# A helical minibinder on a PC4 domain

The binder covers a surface of strands and loops, mixing charged and nonpolar side chains, on a transcriptional coactivator p15 (PC4) C-terminal domain-containing protein. All structures and binding effects here come from computation, and none is an experimental finding.

Target sequence: MTCVLERTEVTLAEIKFEIIENIAVLSESPKGWKKELNLISWNGREPKYDIREWSPEHEKMGKGVTLSDEEVKKLKEALNNIDK

Starting binder, the first parent sequence: GNLKKLLKKLEEGIEAFEEWLWENAKEDFEDEDEIQEWIDDMLEHFAEAFIDEVVKEESEEIQNEMKKLFKKKFKKRKKKFIKKIFKKLKKNQ

Predicted structure:
Amino acid sequence: MTCVLERTEVTLAEIKFEIIENIAVLSESPKGWKKELNLISWNGREPKYDIREWSPEHEKMGKGVTLSDEEVKKLKEALNNIDK
Amino acid sequence: GNLKKLLKKLEEGIEAFEEWLWENAKEDFEDEDEIQEWIDDMLEHFAEAFIDEVVKEESEEIQNEMKKLFKKKFKKRKKKFIKKIFKKLKKNQ
Repeated sequence: MTCVLERTEVTLAEIKFEIIENIAVLSESPKGWKKELNLISWNGREPKYDIREWSPEHEKMGKGVTLSDEEVKKLKEALNNIDK
Repeated sequence: GNLKKLLKKLEEGIEAFEEWLWENAKEDFEDEDEIQEWIDDMLEHFAEAFIDEVVKEESEEIQNEMKKLFKKKFKKRKKKFIKKIFKKLKKNQ
């Protein structure tokens, strides 16, 4: 029987990110989460375009997608061809 | 040896990922599908961070295999973890 549950501090890995450019806020929820288009470096890698939900001040990351440069090029062409 | 040490660190990394998910889950996921989408997205970035911190001294081949193993082992636990998060949200609503 364990008398005390020990908290083991695990300091192995943590997601690191740097927002290089905040390009656009696409929408905002009532609780202040914003869907953004950003240029982001994940874990020190080359920056990539990224569409995702963020809590205020970018403290928490919601769901999203990271786009390759080729995907962004195709997305731009597709968006330019829609009637909006 | 070295394999045994790496597998122990792999388990520790998966536990750290679960802790990170718990602390960073938003309060108002709509359903389990949204939680799964979020977790699948975060898994890729967290597994990358794990490789960078824990196995960066290994060959590129071993790094790739460890990343795959990290994701595979977590995916065996993912369904239970999604339900745990959803239950937390149900309590808070």

The binder's helix 2 runs from the target's K63 past W42 and N43 to the loop around A13. Helix 1 and the binder's connecting loop supply further contacts.

## Helix 2 and its flanks

For E to I at position 12 with D to T at position 52, the predicted effect on binding is unfavorable. In helix 1, I12 rests against the target's V10, which the glutamate only grazes. In helix 2, T52 reduces a salt bridge with the target's R45 to a hydrogen bond. The lost charge pairing may outweigh the added packing, so the parent sequence stays.

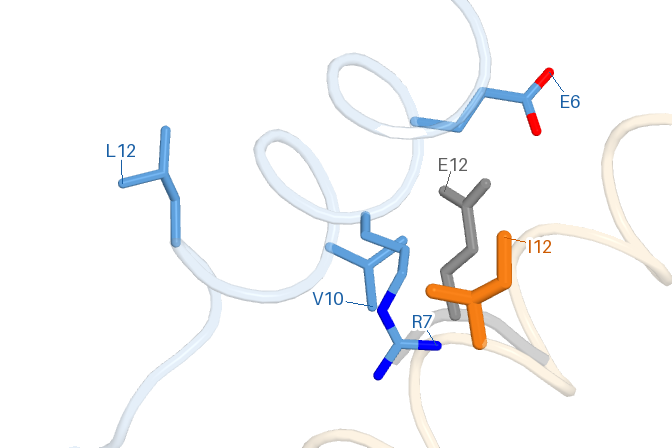
E to I at position 12 near the target's R7, V10 and L12, with the old side chain gray, the new one orange and target residues blue. The close-ups each come from a single predicted structure, whose polar contacts are dashed; some don't hold up in repeat predictions, and the text doesn't count them.

With H to R at position 45 and F to L at position 50, predicted affinity falls. Both sit in helix 2. R45 keeps the histidine's contacts with the target's W42 and N43 and hydrogen-bonds to T66, but it leaves I15 and brings positive charge near the target's R52. L50 packs against the target's A13 and I15 more than the phenylalanine does. The binder shifts, possibly through charge repulsion, and its E48 loses a hydrogen bond to the target's N43. The mutant is dropped.

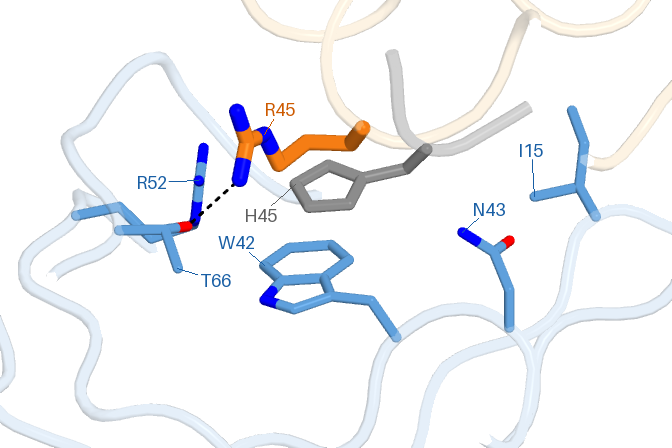
H to R at position 45 among the target's I15, W42, N43, R52 and T66.

With N to D at position 24 and D to E at position 28 in place, the modelled target is engaged far worse than by the parent sequence, which stays. Position 24, in helix 1, only brushes the target's K60 either way, while the longer E28 in the connecting loop gains a salt bridge to the target's K31. The binder's D41 loses its hydrogen bond to the target's G64 backbone, but the contacts do not explain so large a drop.

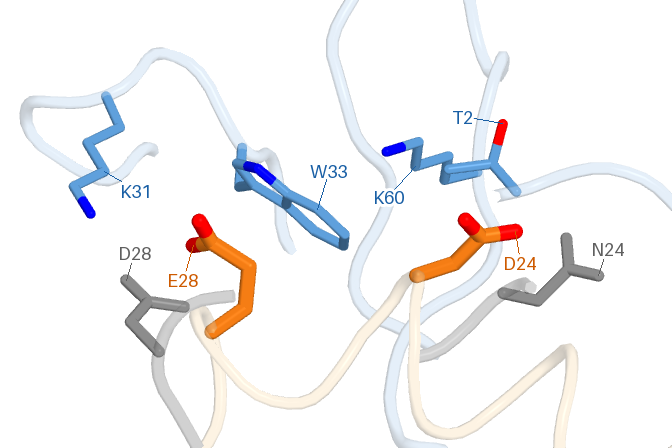
D to E at position 28 and N to D at position 24, with the target's K31, W33 and K60.

As a result of A to I at position 16 and A to K at position 49, much predicted affinity is lost. I16 gives helix 1 a new contact with the target's L12. In helix 2, A49 lies lightly against the target's A13 to I15 and N43, whereas K49 presses on E14 and N43 and hydrogen-bonds to the E14 backbone. The binder's F46 leaves the target's A13, and its E48 loses the bond to N43, suggesting that lysine crowds this spot. Neither substitution is kept.

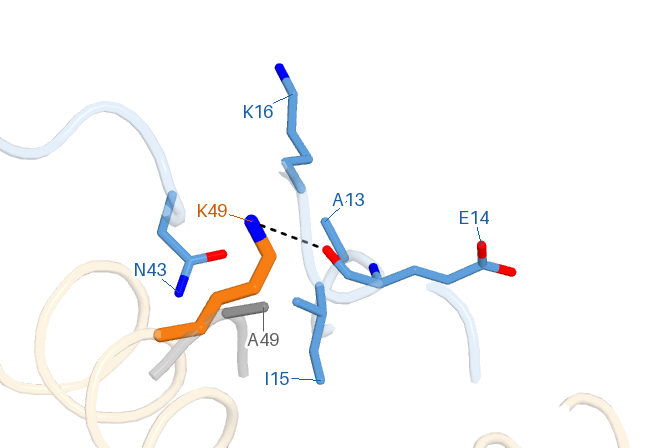
A to K at position 49 beside the target's A13 to K16 and N43.

## Along the target's R7 to K16 loop

For E to P at position 12 with E to Q at position 53, the computed call is neutral. Proline, like glutamate, makes only glancing contact. In helix 2, Q53 still packs on the target's A13 and exchanges a salt bridge with K16 for a hydrogen bond to the E14 backbone, which may compensate. The parent sequence is unchanged.

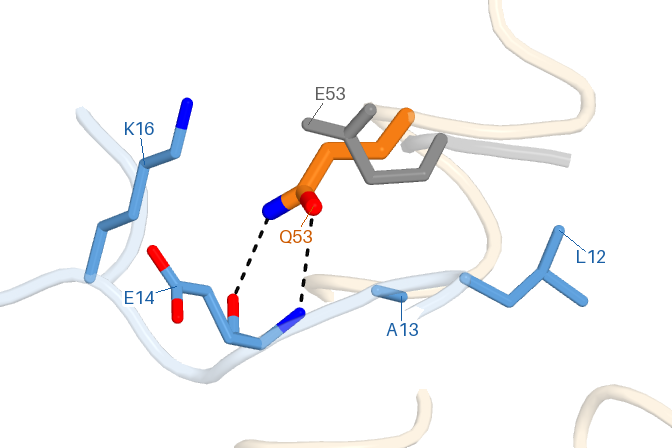
E to Q at position 53 beside the target's L12, A13, E14 and K16.

A to L at position 16 with N to H at position 24 has essentially no predicted effect. L16 reaches the target's T11 and A13, where alanine has no lasting contact, and H24 stays at the fringe of the target's K60. The added nonpolar contact brings no evident net gain, and the mutant is set aside.

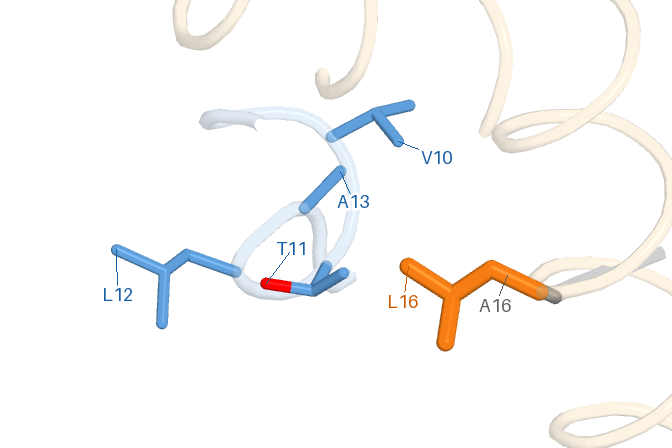
A to L at position 16 beside the target's V10 to A13.

With M to I at position 42 and F to M at position 46, modelled affinity falls. Both helix 2 residues keep their target partners, M61 for position 42 and A13 and I15 for position 46. The binder's E34 gains a salt bridge to the target's K63, but D41 loses its bond to G64. A branched side chain and the loss of a flat ring may fit this patch less well. The parent sequence stays.

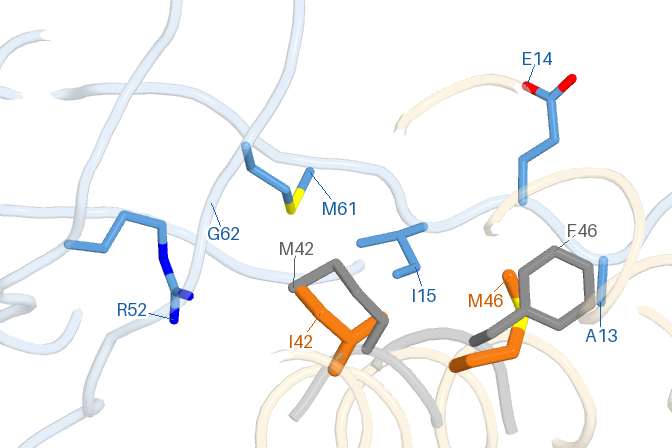
F to M at position 46 and M to I at position 42, with the target's A13, I15 and M61.

With A to D at position 16 and E to R at position 23 in place, the target is predicted to be engaged better than by the parent sequence. D16 forms a salt bridge with the target's R7, against which the binder's E12 now packs too. R23 replaces a glutamate that skims the target's K60 and pairs with the target's E14. Matching these charges plausibly secures helix 1, though the two contributions cannot be separated. This mutant becomes the parent sequence.

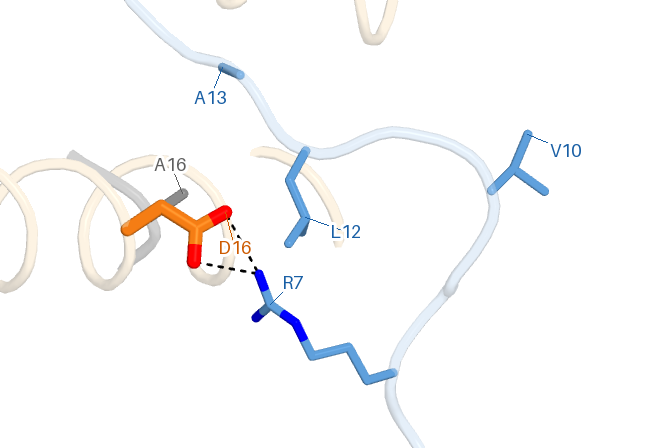
A to D at position 16 with the target's R7, V10, L12 and A13.

As a result of E to R at position 12 and A to L at position 49, a great deal of computed affinity is lost. R12 leaves the target's R7 to pair with E9, and the binder's D16 loses R7 too. L49 packs on the target's L12 and K16. As with lysine there, the binder's F46 parts from the target's A13 and its E48 loses the N43 bond, again suggesting crowding. The mutant is dropped.

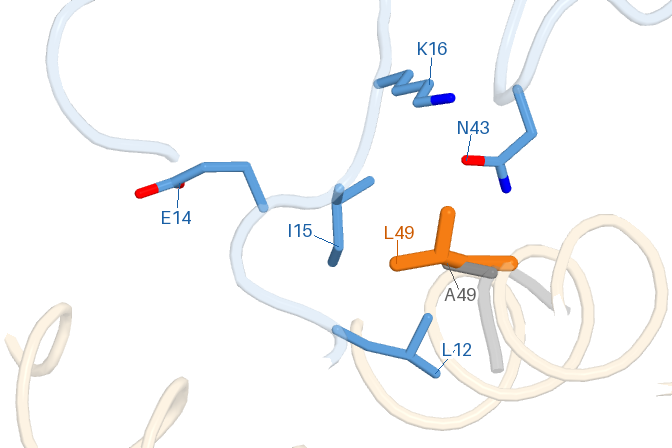
A to L at position 49 among the target's L12, E14, I15, K16 and N43.

## Side chains around the target's A13 and I15

For W to Q at position 20 with E to K at position 30, the predicted call is neutral. In helix 1, Q20 gives up tryptophan's packing on the target's I15 and M61 and hydrogen-bonds to the A13 backbone. The binder's D16 also turns to that backbone from R7, and its E34 pairs with the target's K63, so new polar contacts may offset the losses. Loop position 30 makes no lasting contact either way. The parent sequence stays.

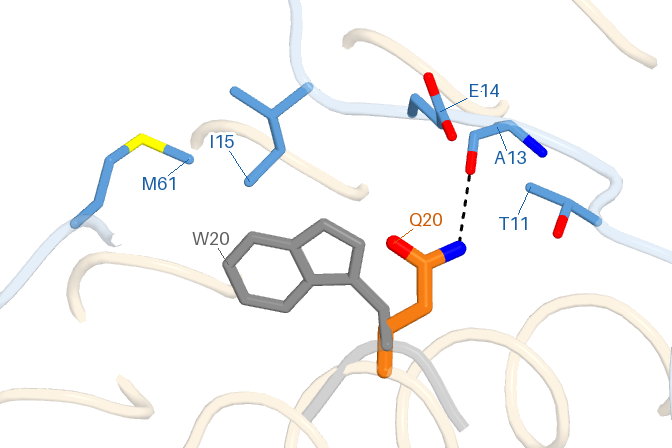
W to Q at position 20 near the target's A13, I15 and M61.

For W to Y at position 20 with E to H at position 53, the predicted effect is strongly unfavorable. Y20 holds the target's I15 but not M61. H53 loses the salt bridge to the target's K16 and scarcely meets A13, and the binder's D16 separates from R7. Unlike the glutamines tried at these positions, neither residue adds a backbone hydrogen bond, which may leave the losses uncompensated. Neither is kept.

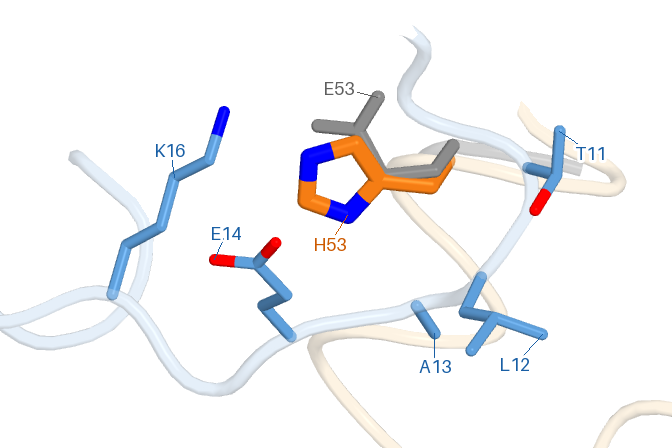
E to H at position 53 beside the target's T11 to E14 and K16.

With D to V at position 16 and A to S at position 49, predicted affinity falls. Valine cannot maintain the salt bridge to the target's R7. S49 hydrogen-bonds to the target's E14 backbone, but the binder's E48 comes away from N43. Even serine may be too large here, though the lost charge pair could also account for the result. The parent sequence stays.

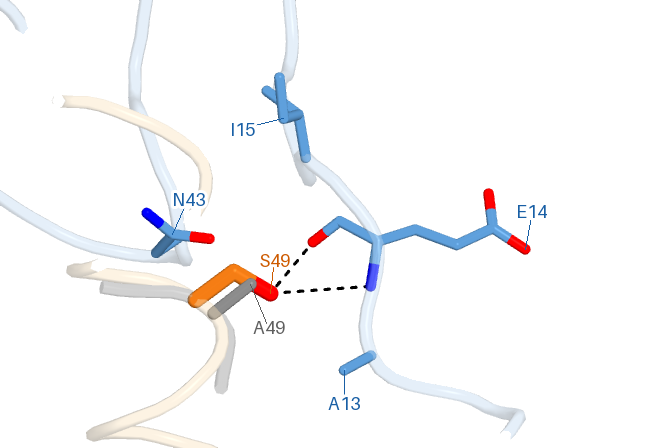
A to S at position 49 beside the target's A13, E14, I15 and N43.

With F to Y at position 46 and F to K at position 50 in place, the modelled target is engaged far worse than by the parent sequence. Y46 retains packing on the target's A13 and I15, and position 50 still only grazes A13. Yet the binder's E12 and D16 lose the target's R7, and E48 loses its N43 bond. Perhaps F50 supports the binder's own helix packing in a way lysine cannot. The mutant is dropped.

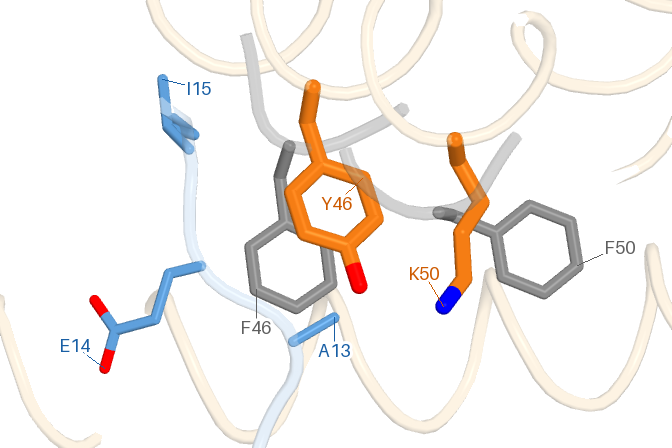
F to Y at position 46 and F to K at position 50, with the target's A13, E14 and I15.

As a result of E to D at position 34 and F to Y at position 46, predicted affinity is gained. In helix 2, E34 rests on the target's K63 but lies near the target's like-charged E53. The shorter D34 avoids that approach and forms a salt bridge with K63. Y46 keeps its packing and now hydrogen-bonds to the target's A13 backbone. Either substitution may drive the gain, but the result hints that lysine at position 50 was the previous mutant's liability. Both enter the parent sequence.

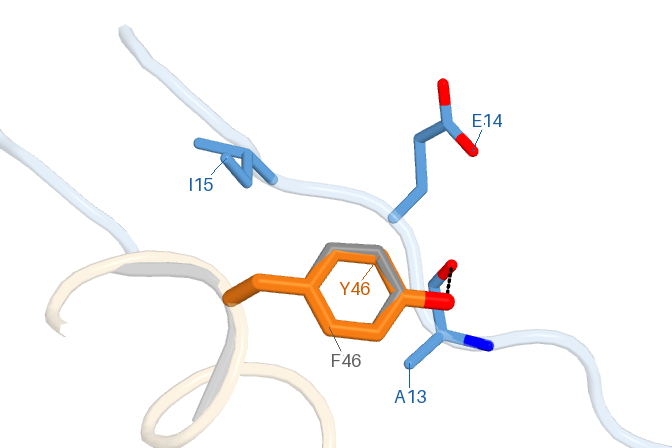
F to Y at position 46 against the target's A13, E14 and I15.

## The connecting loop and the start of helix 2

For E to D at position 27 with E to V at position 37, the computed call is neutral. In the loop, D27 gains a salt bridge with the target's K31, where glutamate has no regular partner. In helix 2, V37 trades a salt bridge with the target's K63 for packing against it. The changes may cancel, and the parent sequence stays.

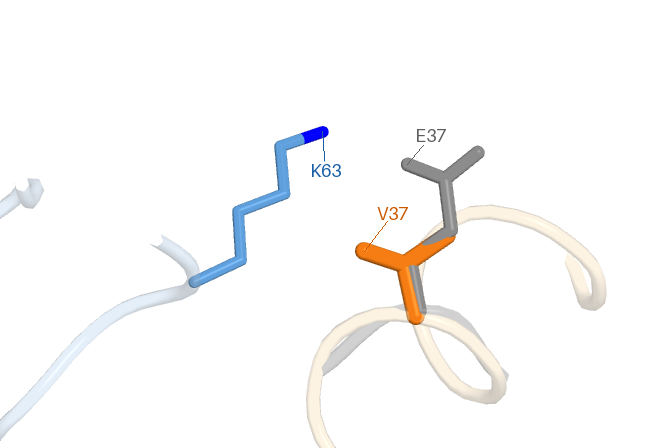
E to V at position 37 beside the target's K63.

For K to S at position 26 with D to E at position 28, the predicted effect is unfavorable. In the loop, S26 still touches the target's W33 but loses lysine's salt bridge to the target's E53. E28 gains a hydrogen bond to the target's S29 and packs on K31 and W33. Meanwhile the binder's E37 loses K63 and D41 loses G64. That backbone bond vanishes in both E28 mutants, so the longer side chain may unsettle this region. Neither substitution is kept.

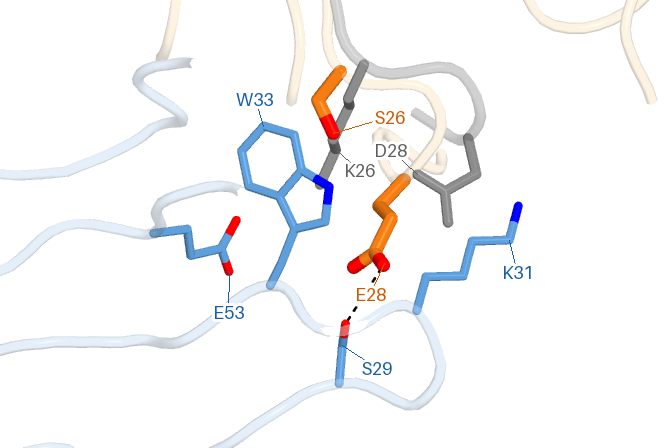
D to E at position 28 and K to S at position 26, with the target's S29, K31, W33 and E53.

## The whole interface

The best design overall differs from the start by D16, R23, D34 and Y46. It is predicted to bind better, with a confidently modelled interface.

Final binder: GNLKKLLKKLEEGIEDFEEWLWRNAKEDFEDEDDIQEWIDDMLEHYAEAFIDEVVKEESEEIQNEMKKLFKKKFKKRKKKFIKKIFKKLKKNQ

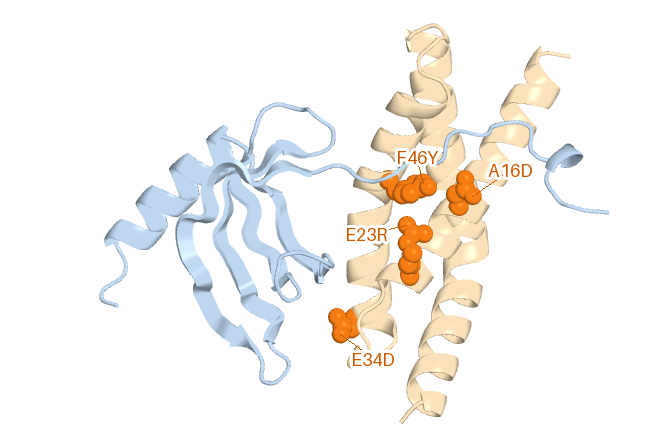
The final complex, with the target pale blue, the binder pale orange and the side chains that differ from the start as orange spheres.

The predictions favor a nonpolar center surrounded by complementary charges, although paired substitutions leave individual roles inferred. The binder's W38 and M42 cover the target's M61 region, H45 lies on I15 and W42, and an aromatic residue at 46 covers A13 and I15, with tyrosine able to add a backbone bond. Around them, the models favor acidic binder residues at 16, 34, 41, 48 and 52, facing the target's R7, K63, R52 and R45, and basic ones at 23 and 26, facing the target's E14 and E53. Binder positions 20 and 53 appear to want their original contacts or a glutamine that reaches the target's backbone.

The predictions argue against enlarging the binder's A49, replacing its F50, lengthening its D28 or placing arginine at 45 near the target's R52. They also favor preserving the hydrogen bonds from the binder's D41 and E48 to the target's G64 and N43, since every mutant that loses either fares worse in the models, whatever contacts it gains.